One valine sits at the centre of this site, in a short Leu-Val-Leu strand with helix on one side and an acidic, polar tail on the other. The target is the omega subunit of bacterial RNA polymerase, from Bacilli; the binder is a nanobody. Every structure and outcome here is a computer prediction; none comes from a laboratory test.

Target sequence: MLYPSIDNLLLKIDSKYSLVTVAAKRARYMQLENDKGVLPSYQSDKFVGKALEEIHAGKLVLQNDDK

Starting nanobody, the first current lead: QVQLVESGGGPVEAGGSLRLSCAASGRTFSINAMAWFRQAPGKEREFLSVLFRGSRTPSIADSVKGRFTMSRDPAKITVYLQMNGLKPEDTAVYYCAASRGNHDWVRVTDDGFDDWGQGTQVTVSS

A model of the two together, with the target as the first chain:
Amino acid sequence: MLYPSIDNLLLKIDSKYSLVTVAAKRARYMQLENDKGVLPSYQSDKFVGKALEEIHAGKLVLQNDDK
Amino acid sequence: QVQLVESGGGPVEAGGSLRLSCAASGRTFSINAMAWFRQAPGKEREFLSVLFRGSRTPSIADSVKGRFTMSRDPAKITVYLQMNGLKPEDTAVYYCAASRGNHDWVRVTDDGFDDWGQGTQVTVSS
Repeated sequence: MLYPSIDNLLLKIDSKYSLVTVAAKRARYMQLENDKGVLPSYQSDKFVGKALEEIHAGKLVLQNDDK
Repeated sequence: QVQLVESGGGPVEAGGSLRLSCAASGRTFSINAMAWFRQAPGKEREFLSVLFRGSRTPSIADSVKGRFTMSRDPAKITVYLQMNGLKPEDTAVYYCAASRGNHDWVRVTDDGFDDWGQGTQVTVSS
């Protein structure tokens, strides 16, 4: 259940301001800056997965698309 | 350095409205996003809203969506928090914060923002 829902979300977000693009930028920042994240614990071992968890939890807020 | 000064707080009756202002000065060209937080006595600081430099639409926390909104006066580098339908639970010190950098995301934690105002007290009587 949860796994297909994440895949469906990622498939629906393919614009230049997509969730995946921002998650990758956040993940790169976490890796380069040794950022330990904003959640008390993570299910994912990968930085991109951690970024998605932060967005889902509402602890990482994305710039709005004004169009 | 960026200096942030909040104003507009004070006592207000339940059901009332209040508009807070946050004026930015100093190296304001470095500001990427401005946000509002609040802290009630004995509680952790709570994120309320954020508005990015490149955006006209604020992101509003679910806890206050529909009652609070955020706007900007670009002529003065000033942001506003419009609070409607105020409840005693809204009693807190309200803080303005600014993030420097160029990310299209922010962490909604204390260390996700670089500059903070002194806070303005809002007290909602029943």

Residues are counted sequentially along each chain. The valine is the target's Val61. In the starting model, the binder's Phe47, Val50 and Val108 pack against it, and Val106 pairs with it backbone to backbone. The binder's second loop (CDR2, around residues 50 to 59) reaches the target's tail, Gln63 to Lys67. Its third loop (CDR3, around 99 to 115) lies along the strand and the helix bearing Val22, Lys25, Arg26 and Tyr29.

What happens when the binder takes S55T and P58I in CDR2 and D104Y in CDR3?

Prediction: this variant is predicted to weaken binding, so the current lead stays. Ser55 hydrogen-bonds to the target's Asp66, Pro58 to Asn64 through its backbone, and Asp104 forms a salt bridge with Lys25. The model settles no reliable contacts for the new residues. Tyrosine lacks the negative charge that pairs with Lys25, which may contribute, but the three effects cannot be separated.

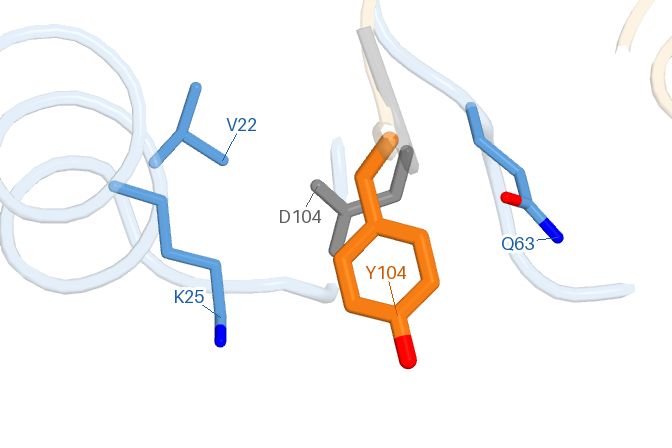
D104Y near the target's Val22, Lys25 and Gln63, with the old side chain gray, the new one orange and the target blue. These views use one predicted model apiece and draw its polar contacts as dashes; only those that persist from model to model count as bonds in the text.

Arg56 in CDR2 lies against the target's Asp66. What does R56N do on its own?

Prediction: R56N is predicted to strengthen binding and joins the current lead. Asn56 keeps the backbone hydrogen bond to Asp66 but loses the arginine side chain's packing there. Those contacts do not explain the gain; a positive charge beside an aspartate would ordinarily seem useful.

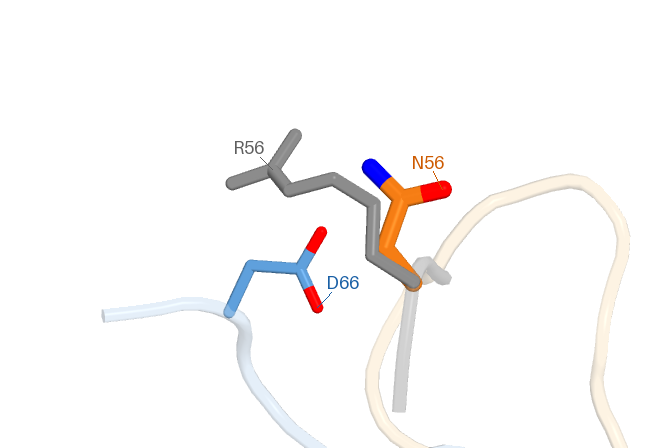
R56N beside the target's Asp66.

Phe52, also in CDR2, covers the target's Leu62 and Gln63. Can leucine take its place, as F52L?

Prediction: binding is predicted to weaken with this single replacement, and Phe52 remains. The model gives no dependable placement for Leu52. Leucine is smaller and has no aromatic ring, so it probably covers this surface less well.

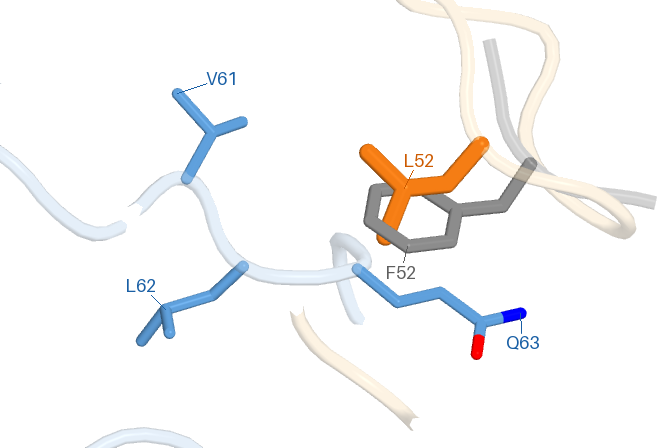
F52L near the target's Val61, Leu62 and Gln63.

How does the current lead respond to S55T, S59D and W105F together?

Prediction: the variant is predicted to weaken binding strongly and is not kept. Trp105, in CDR3, packs across the target's Val22, Arg26, Tyr29 and Leu60; Ser55 and Ser59 hydrogen-bond around Asn64 and Asp66. None of the new contacts is resolved with confidence. Phenylalanine is aromatic but smaller than tryptophan, so lost coverage is a plausible part of the cost, though not an isolated one.

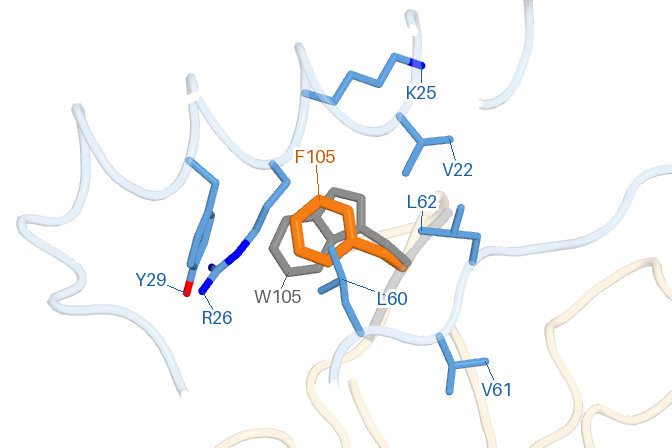
W105F near the target's Val22, Lys25, Arg26, Tyr29, Leu60, Val61 and Leu62.

What if G54S in CDR2 is combined with D104E and R107P in CDR3?

Prediction: this combination is predicted to strengthen binding, and all three replacements enter the current lead. Glu104 keeps the salt bridge with the target's Lys25 and the backbone pairing with Gln63. Arg107 packs on Arg26 and Val38 and pairs with Asp35; Pro107 instead packs on Val38 and Leu60. Position 54 has only marginal contact either way. The new nonpolar contact with Leu60 may help, but the gain belongs to the group.

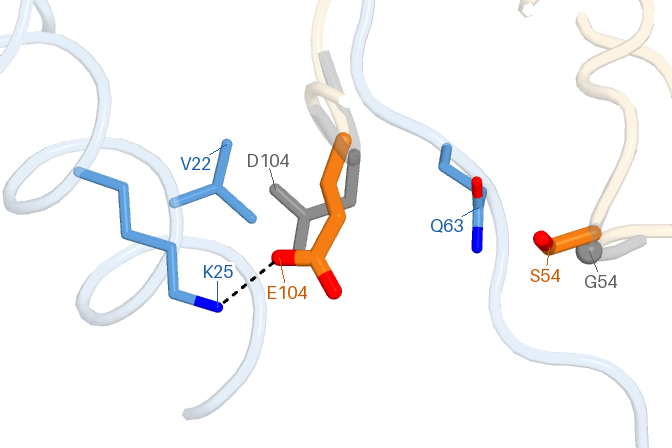
D104E and G54S near the target's Val22, Lys25 and Gln63.

Would S54D, S59G and W105I suit the same surface?

Prediction: together they are predicted to weaken binding strongly, leaving the current lead unchanged. Ser59 gives up a hydrogen bond to the target's Asn64, for which glycine has no side chain, and Trp105 gives up its broad packing. The new contacts are uncertain. Isoleucine is nonpolar but neither aromatic nor as large as tryptophan, a likely but unisolated weakness.

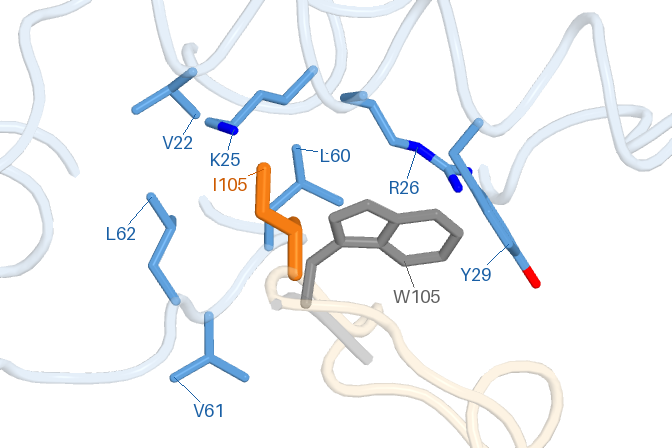
W105I near the target's Val22, Lys25, Arg26, Tyr29, Leu60, Val61 and Leu62.

CDR2 can also be changed at three places at once. What follows from F52R, S55I and T57H?

Prediction: a strong weakening of binding is predicted, and the variant is dropped. Arg52 hydrogen-bonds to the backbone of the target's Leu62 and Asp65 and still packs on Gln63. Ile55 packs on Gln63, Asn64 and Asp65, but its nonpolar side chain cannot replace Ser55's hydrogen bonds. His57 loses Thr57's contacts with Asn64 and Asp66, while the unchanged Asn56, Pro58 and Ser59 lose their hydrogen bonds. This broad polar loss probably outweighs the additions.

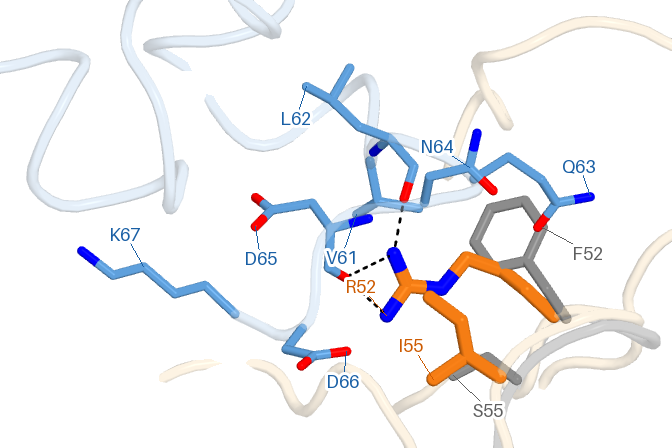
S55I and F52R near the target's Val61 to Lys67, with the old binder laid onto the new pose.

Next come S55R, T57Y and W105Q. Do these longer or more polar side chains fit?

Prediction: the set is predicted to weaken binding strongly, so the current lead stands. Ser55 and Thr57 hydrogen-bond to the target's tail, and Trp105 packs on the helix and Leu60; the model does not place their substitutes reliably. Glutamine is polar and lacks an aromatic ring, so it seems poorly suited to Trp105's role, though the bundle hides its share.

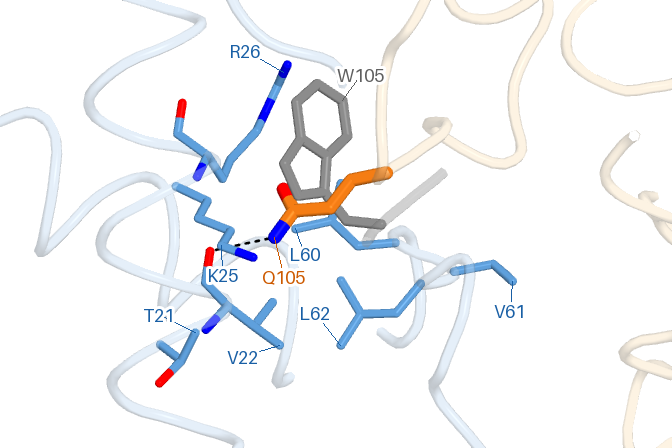
W105Q near the target's Thr21, Val22, Lys25, Arg26, Leu60, Val61 and Leu62.

What if arginine returns to position 56, as N56R, alongside P58A and G101R?

Prediction: this variant is predicted to strengthen binding and becomes the current lead. Arg56 keeps its backbone bond to the target's Asp66, and its side chain now packs on Lys67 and hydrogen-bonds to that residue's backbone. Ala58 loses Pro58's bond to Asn64, and Arg101 has no steady contact. Ser54 gains a hydrogen bond to Gln63, while Ser55 and Thr57 lose some contacts. Arg56's added bond may help, but R56N also scored as a gain earlier, so its value seems to depend on context.

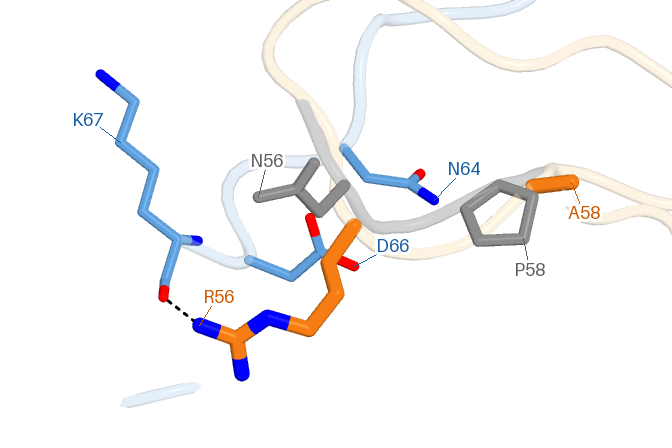
N56R and P58A near the target's Asn64, Asp66 and Lys67.

How do F52Y, S55K and H103Q fare as a group?

Prediction: they are predicted to weaken binding strongly, and none is carried forward. Phe52 packs on the target's Leu62 and Gln63, Ser55 hydrogen-bonds to the backbone of Asn64, and His103, in CDR3, packs on Tyr29. The replacements have no trustworthy contacts. Glutamine lacks the aromatic ring histidine offers Tyr29, one possible factor among three.

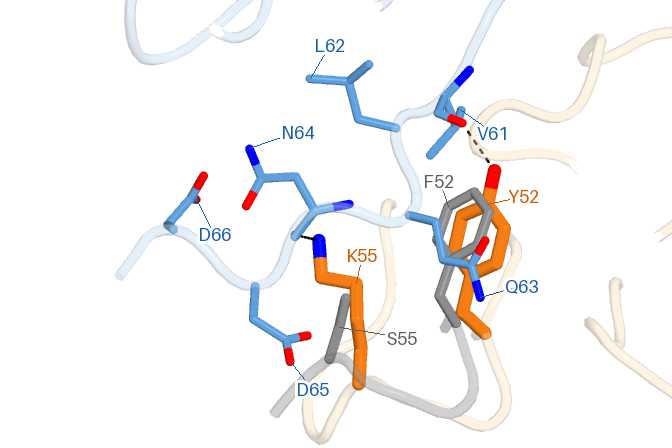
F52Y and S55K near the target's Val61 to Asp66.

Can residues away from the target matter? Consider A33V in CDR1 with R100T in CDR3.

Prediction: the pair is predicted to strengthen binding, and both replacements join the current lead. Neither position steadily touches the target before or after the change. The contacts therefore do not explain the improvement, nor show which replacement matters.

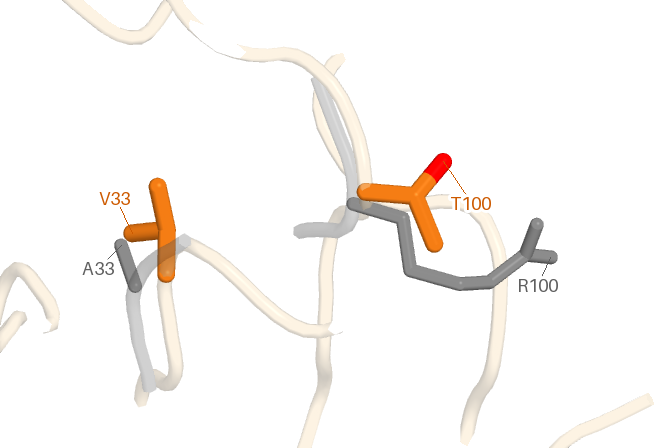
A33V and R100T, with no target residue close enough to be drawn.

What do V50W, S55H and E104T do together?

Prediction: binding is predicted to weaken strongly, and the current lead remains. Val50 packs on the target's Val61, Ser55 bonds to the backbone of Asn64, and Glu104 packs on Val22 while forming a salt bridge with Lys25. The new arrangement is unresolved. Threonine has no charge to pair with Lys25, a plausible contributor that this bundle cannot isolate.

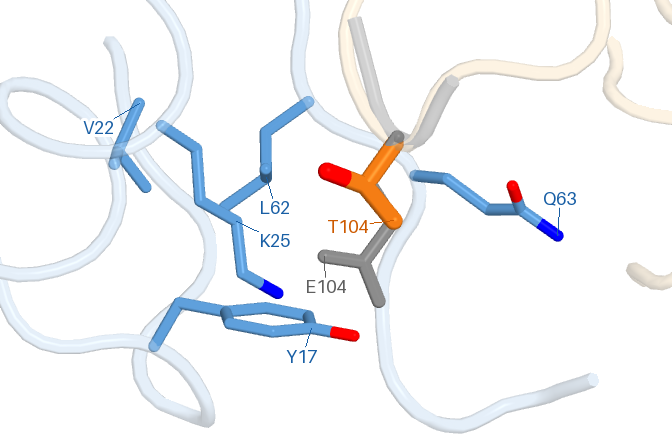
E104T near the target's Tyr17, Val22, Lys25, Leu62 and Gln63.

Three CDR3 positions along the strand change next: V106I, P107K and T109V. What is their combined effect?

Prediction: binding is predicted to stay about the same, so the replacements are not adopted. Ile106 preserves the backbone pairing with the target's Val61. Lys107 trades contact with Leu60 for packing on Arg26 and a salt bridge with Asp35, while Val109 only grazes Val38 and Lys59. The Asp35 attraction may be offset by Lys107's repulsion from Arg26.

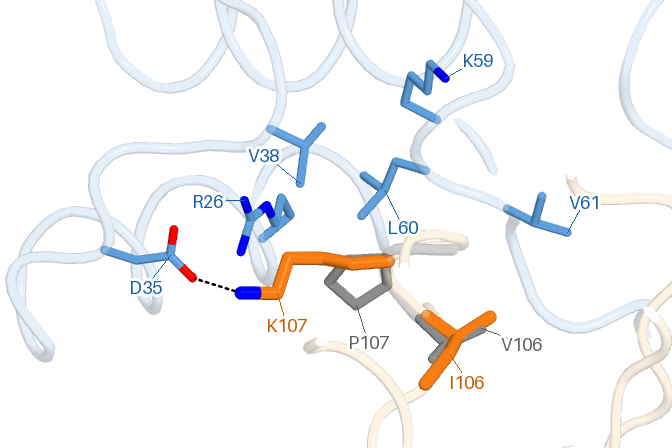
P107K and V106I near the target's Arg26, Asp35, Val38, Lys59, Leu60 and Val61.

Ala58 has only slight contact with the target's Asn64. What does A58V do alone?

Prediction: this single replacement is predicted to weaken binding strongly, and Ala58 stays. Val58 has no steady contact. Nearby, Arg56 loses its backbone bond to Asp66 and its side-chain bond to the backbone of Lys67, despite new contacts from Phe52, Ser55 and Thr57. Valine's extra bulk may disturb the loop.

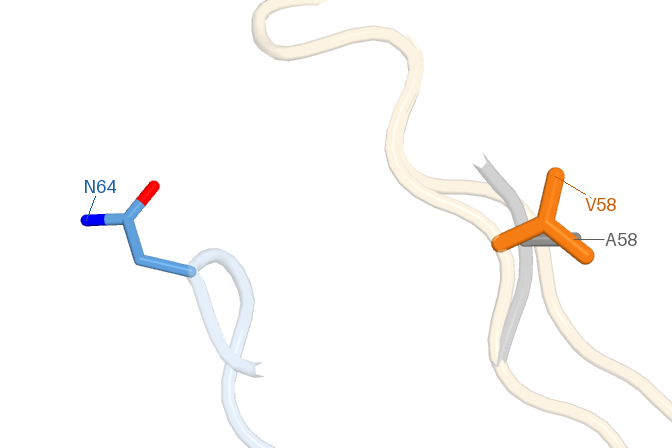
A58V beside the target's Asn64.

Do F52L, R56G and P107H make a workable combination?

Prediction: the combination is predicted to weaken binding strongly and is set aside. Phe52 covers Leu62 and Gln63, Arg56 engages Asp66 and Lys67, and Pro107 packs on Val38 and Leu60, all on the target. The new contacts are not confidently modelled. Glycine has no side chain to replace Arg56's reach, a likely but unseparated loss.

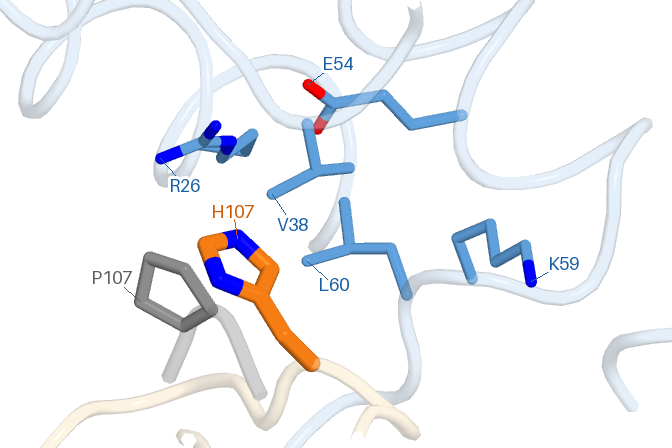
P107H near the target's Arg26, Val38, Glu54, Lys59 and Leu60.

What about S55E and T57N in CDR2 with V108A in CDR3?

Prediction: they are predicted to weaken binding strongly, so the current lead is unchanged. Glu55 keeps the bond to Asn64's backbone and adds packing on the target's Gln63 and Asn64. Asn57, however, loses Thr57's hydrogen bonds to Asn64 and Asp66, and Ala108 keeps its pairing with Lys59 but no longer packs on Val61. A new salt bridge joins the binder's Asp62 to the target's Lys12. The lost Thr57 bonds may matter most, but this is uncertain.

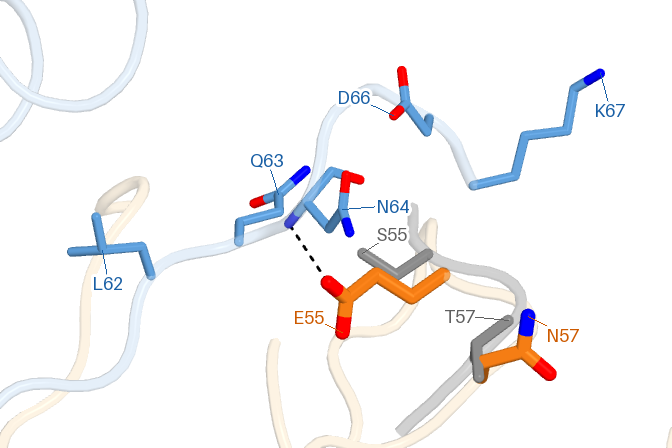
S55E and T57N near the target's Leu62, Gln63, Asn64, Asp66 and Lys67.

Now F52Y, S55E and R56K. Does keeping an aromatic ring at 52 and a positive charge at 56 suffice?

Prediction: no; binding is predicted to weaken strongly, and the current lead stays. Tyr52 retains Phe52's packing and adds a bond to the backbone of the target's Val61, and Glu55 again packs on Gln63 and Asn64. But Lys56 only grazes Asp66, and unchanged Thr57 loses its hydrogen bonds to Asn64 and Asp66. Fewer polar contacts with the tail probably contribute.

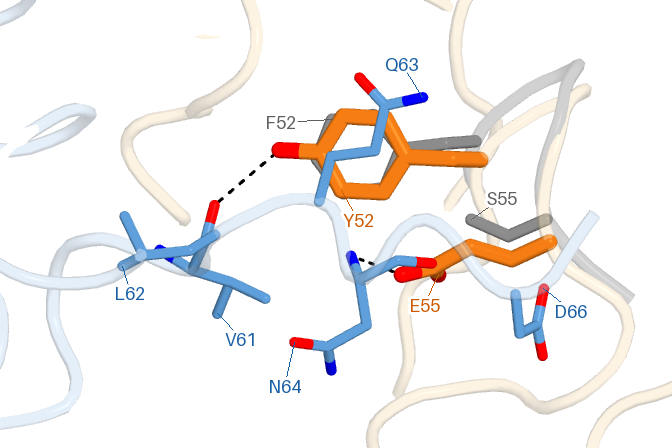
F52Y and S55E near the target's Val61, Leu62, Gln63, Asn64 and Asp66.

Ser59 hydrogen-bonds to the target's Asn64. Can S59L, alone, do without that bond?

Prediction: binding is predicted to be about unchanged, and Ser59 is retained. Leu59 packs on Asn64 instead. Trp105 gains packing on Lys25, while Val50 loses its contact with Val61. The new packing may roughly compensate for the lost contacts.

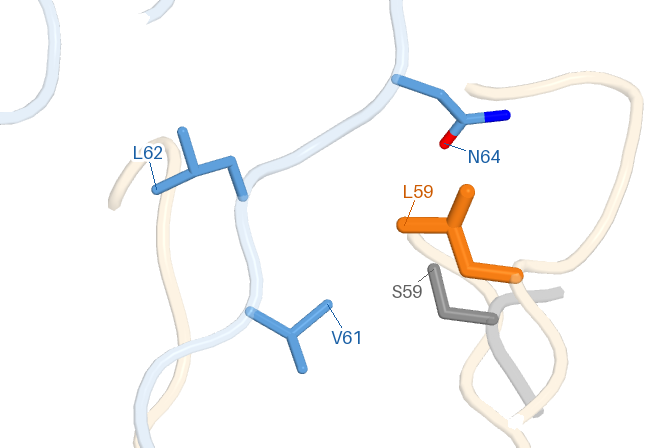
S59L near the target's Val61, Leu62 and Asn64.

What do S54I, T57Y and P107A do to the current lead?

Prediction: together they are predicted to weaken binding strongly, and none is kept. Ile54, being nonpolar, cannot make Ser54's hydrogen bond to the target's Gln63. Tyr57 packs on Gln63 and Asn64 but loses Thr57's hydrogen bonds, and Ala107 makes only slight contact where Pro107 packs on Val38 and Leu60. Arg56 also loses its bonds to Asp66 and Lys67. Lost polar contact is a reasonable partial explanation.

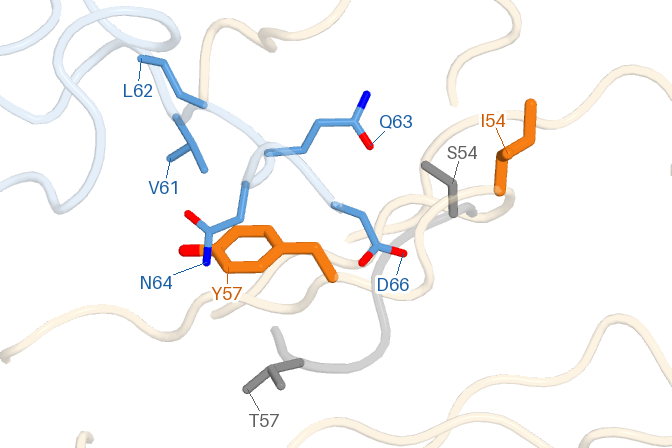
T57Y and S54I near the target's Val61, Leu62, Gln63, Asn64 and Asp66.

The best design overall is the lead formed when A33V and R100T joined the earlier gains. It is predicted to bind far more strongly than the start, with moderate confidence in its interface.

Final nanobody: QVQLVESGGGPVEAGGSLRLSCAASGRTFSINVMAWFRQAPGKEREFLSVLFRSSRTASIADSVKGRFTMSRDPAKITVYLQMNGLKPEDTAVYYCAASTRNHEWVPVTDDGFDDWGQGTQVTVSS

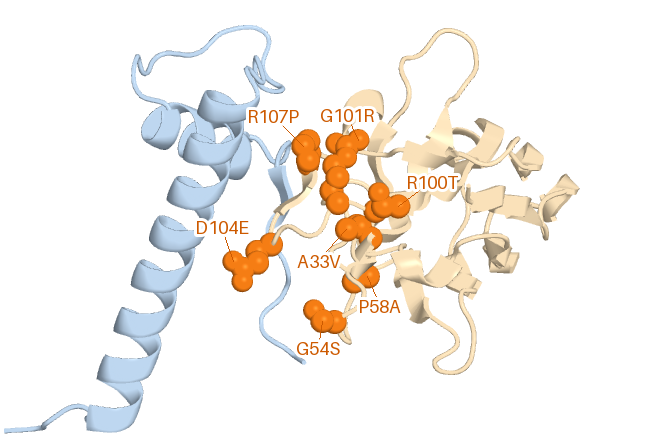
The whole final complex, target pale blue and binder pale orange, with side chains that differ from the start as orange spheres.

What does this target want from a binder? The predictions favor a CDR3 that pairs along the strand through the backbones of residues 104, 106 and 108, with an acidic side chain at 104 for Lys25. They favor tryptophan at 105: phenylalanine, isoleucine and glutamine all appear in losing groups, though never alone. Phenylalanine at 52 is better supported, since leucine loses by itself. At 107, proline is favored, but lysine appears in a neutral group.

Toward the polar tail, the predictions favor small, hydrogen-bonding residues: serine at 55 and threonine at 57, whose tested substitutes lose only in combinations. Position 58 should stay small, because valine alone is costly after alanine is in place. Position 59 tolerates serine or leucine. Arginine at 56 works in the final setting, yet asparagine helps in the starting one, so no fixed rule holds there. Best avoided are bulk at 58, loss of the acidic group at 104, and changes that break the loop's hydrogen bonds to Asn64 and Asp66. Finally, the gain from positions 33 and 100 is a reminder that visible contacts do not explain everything.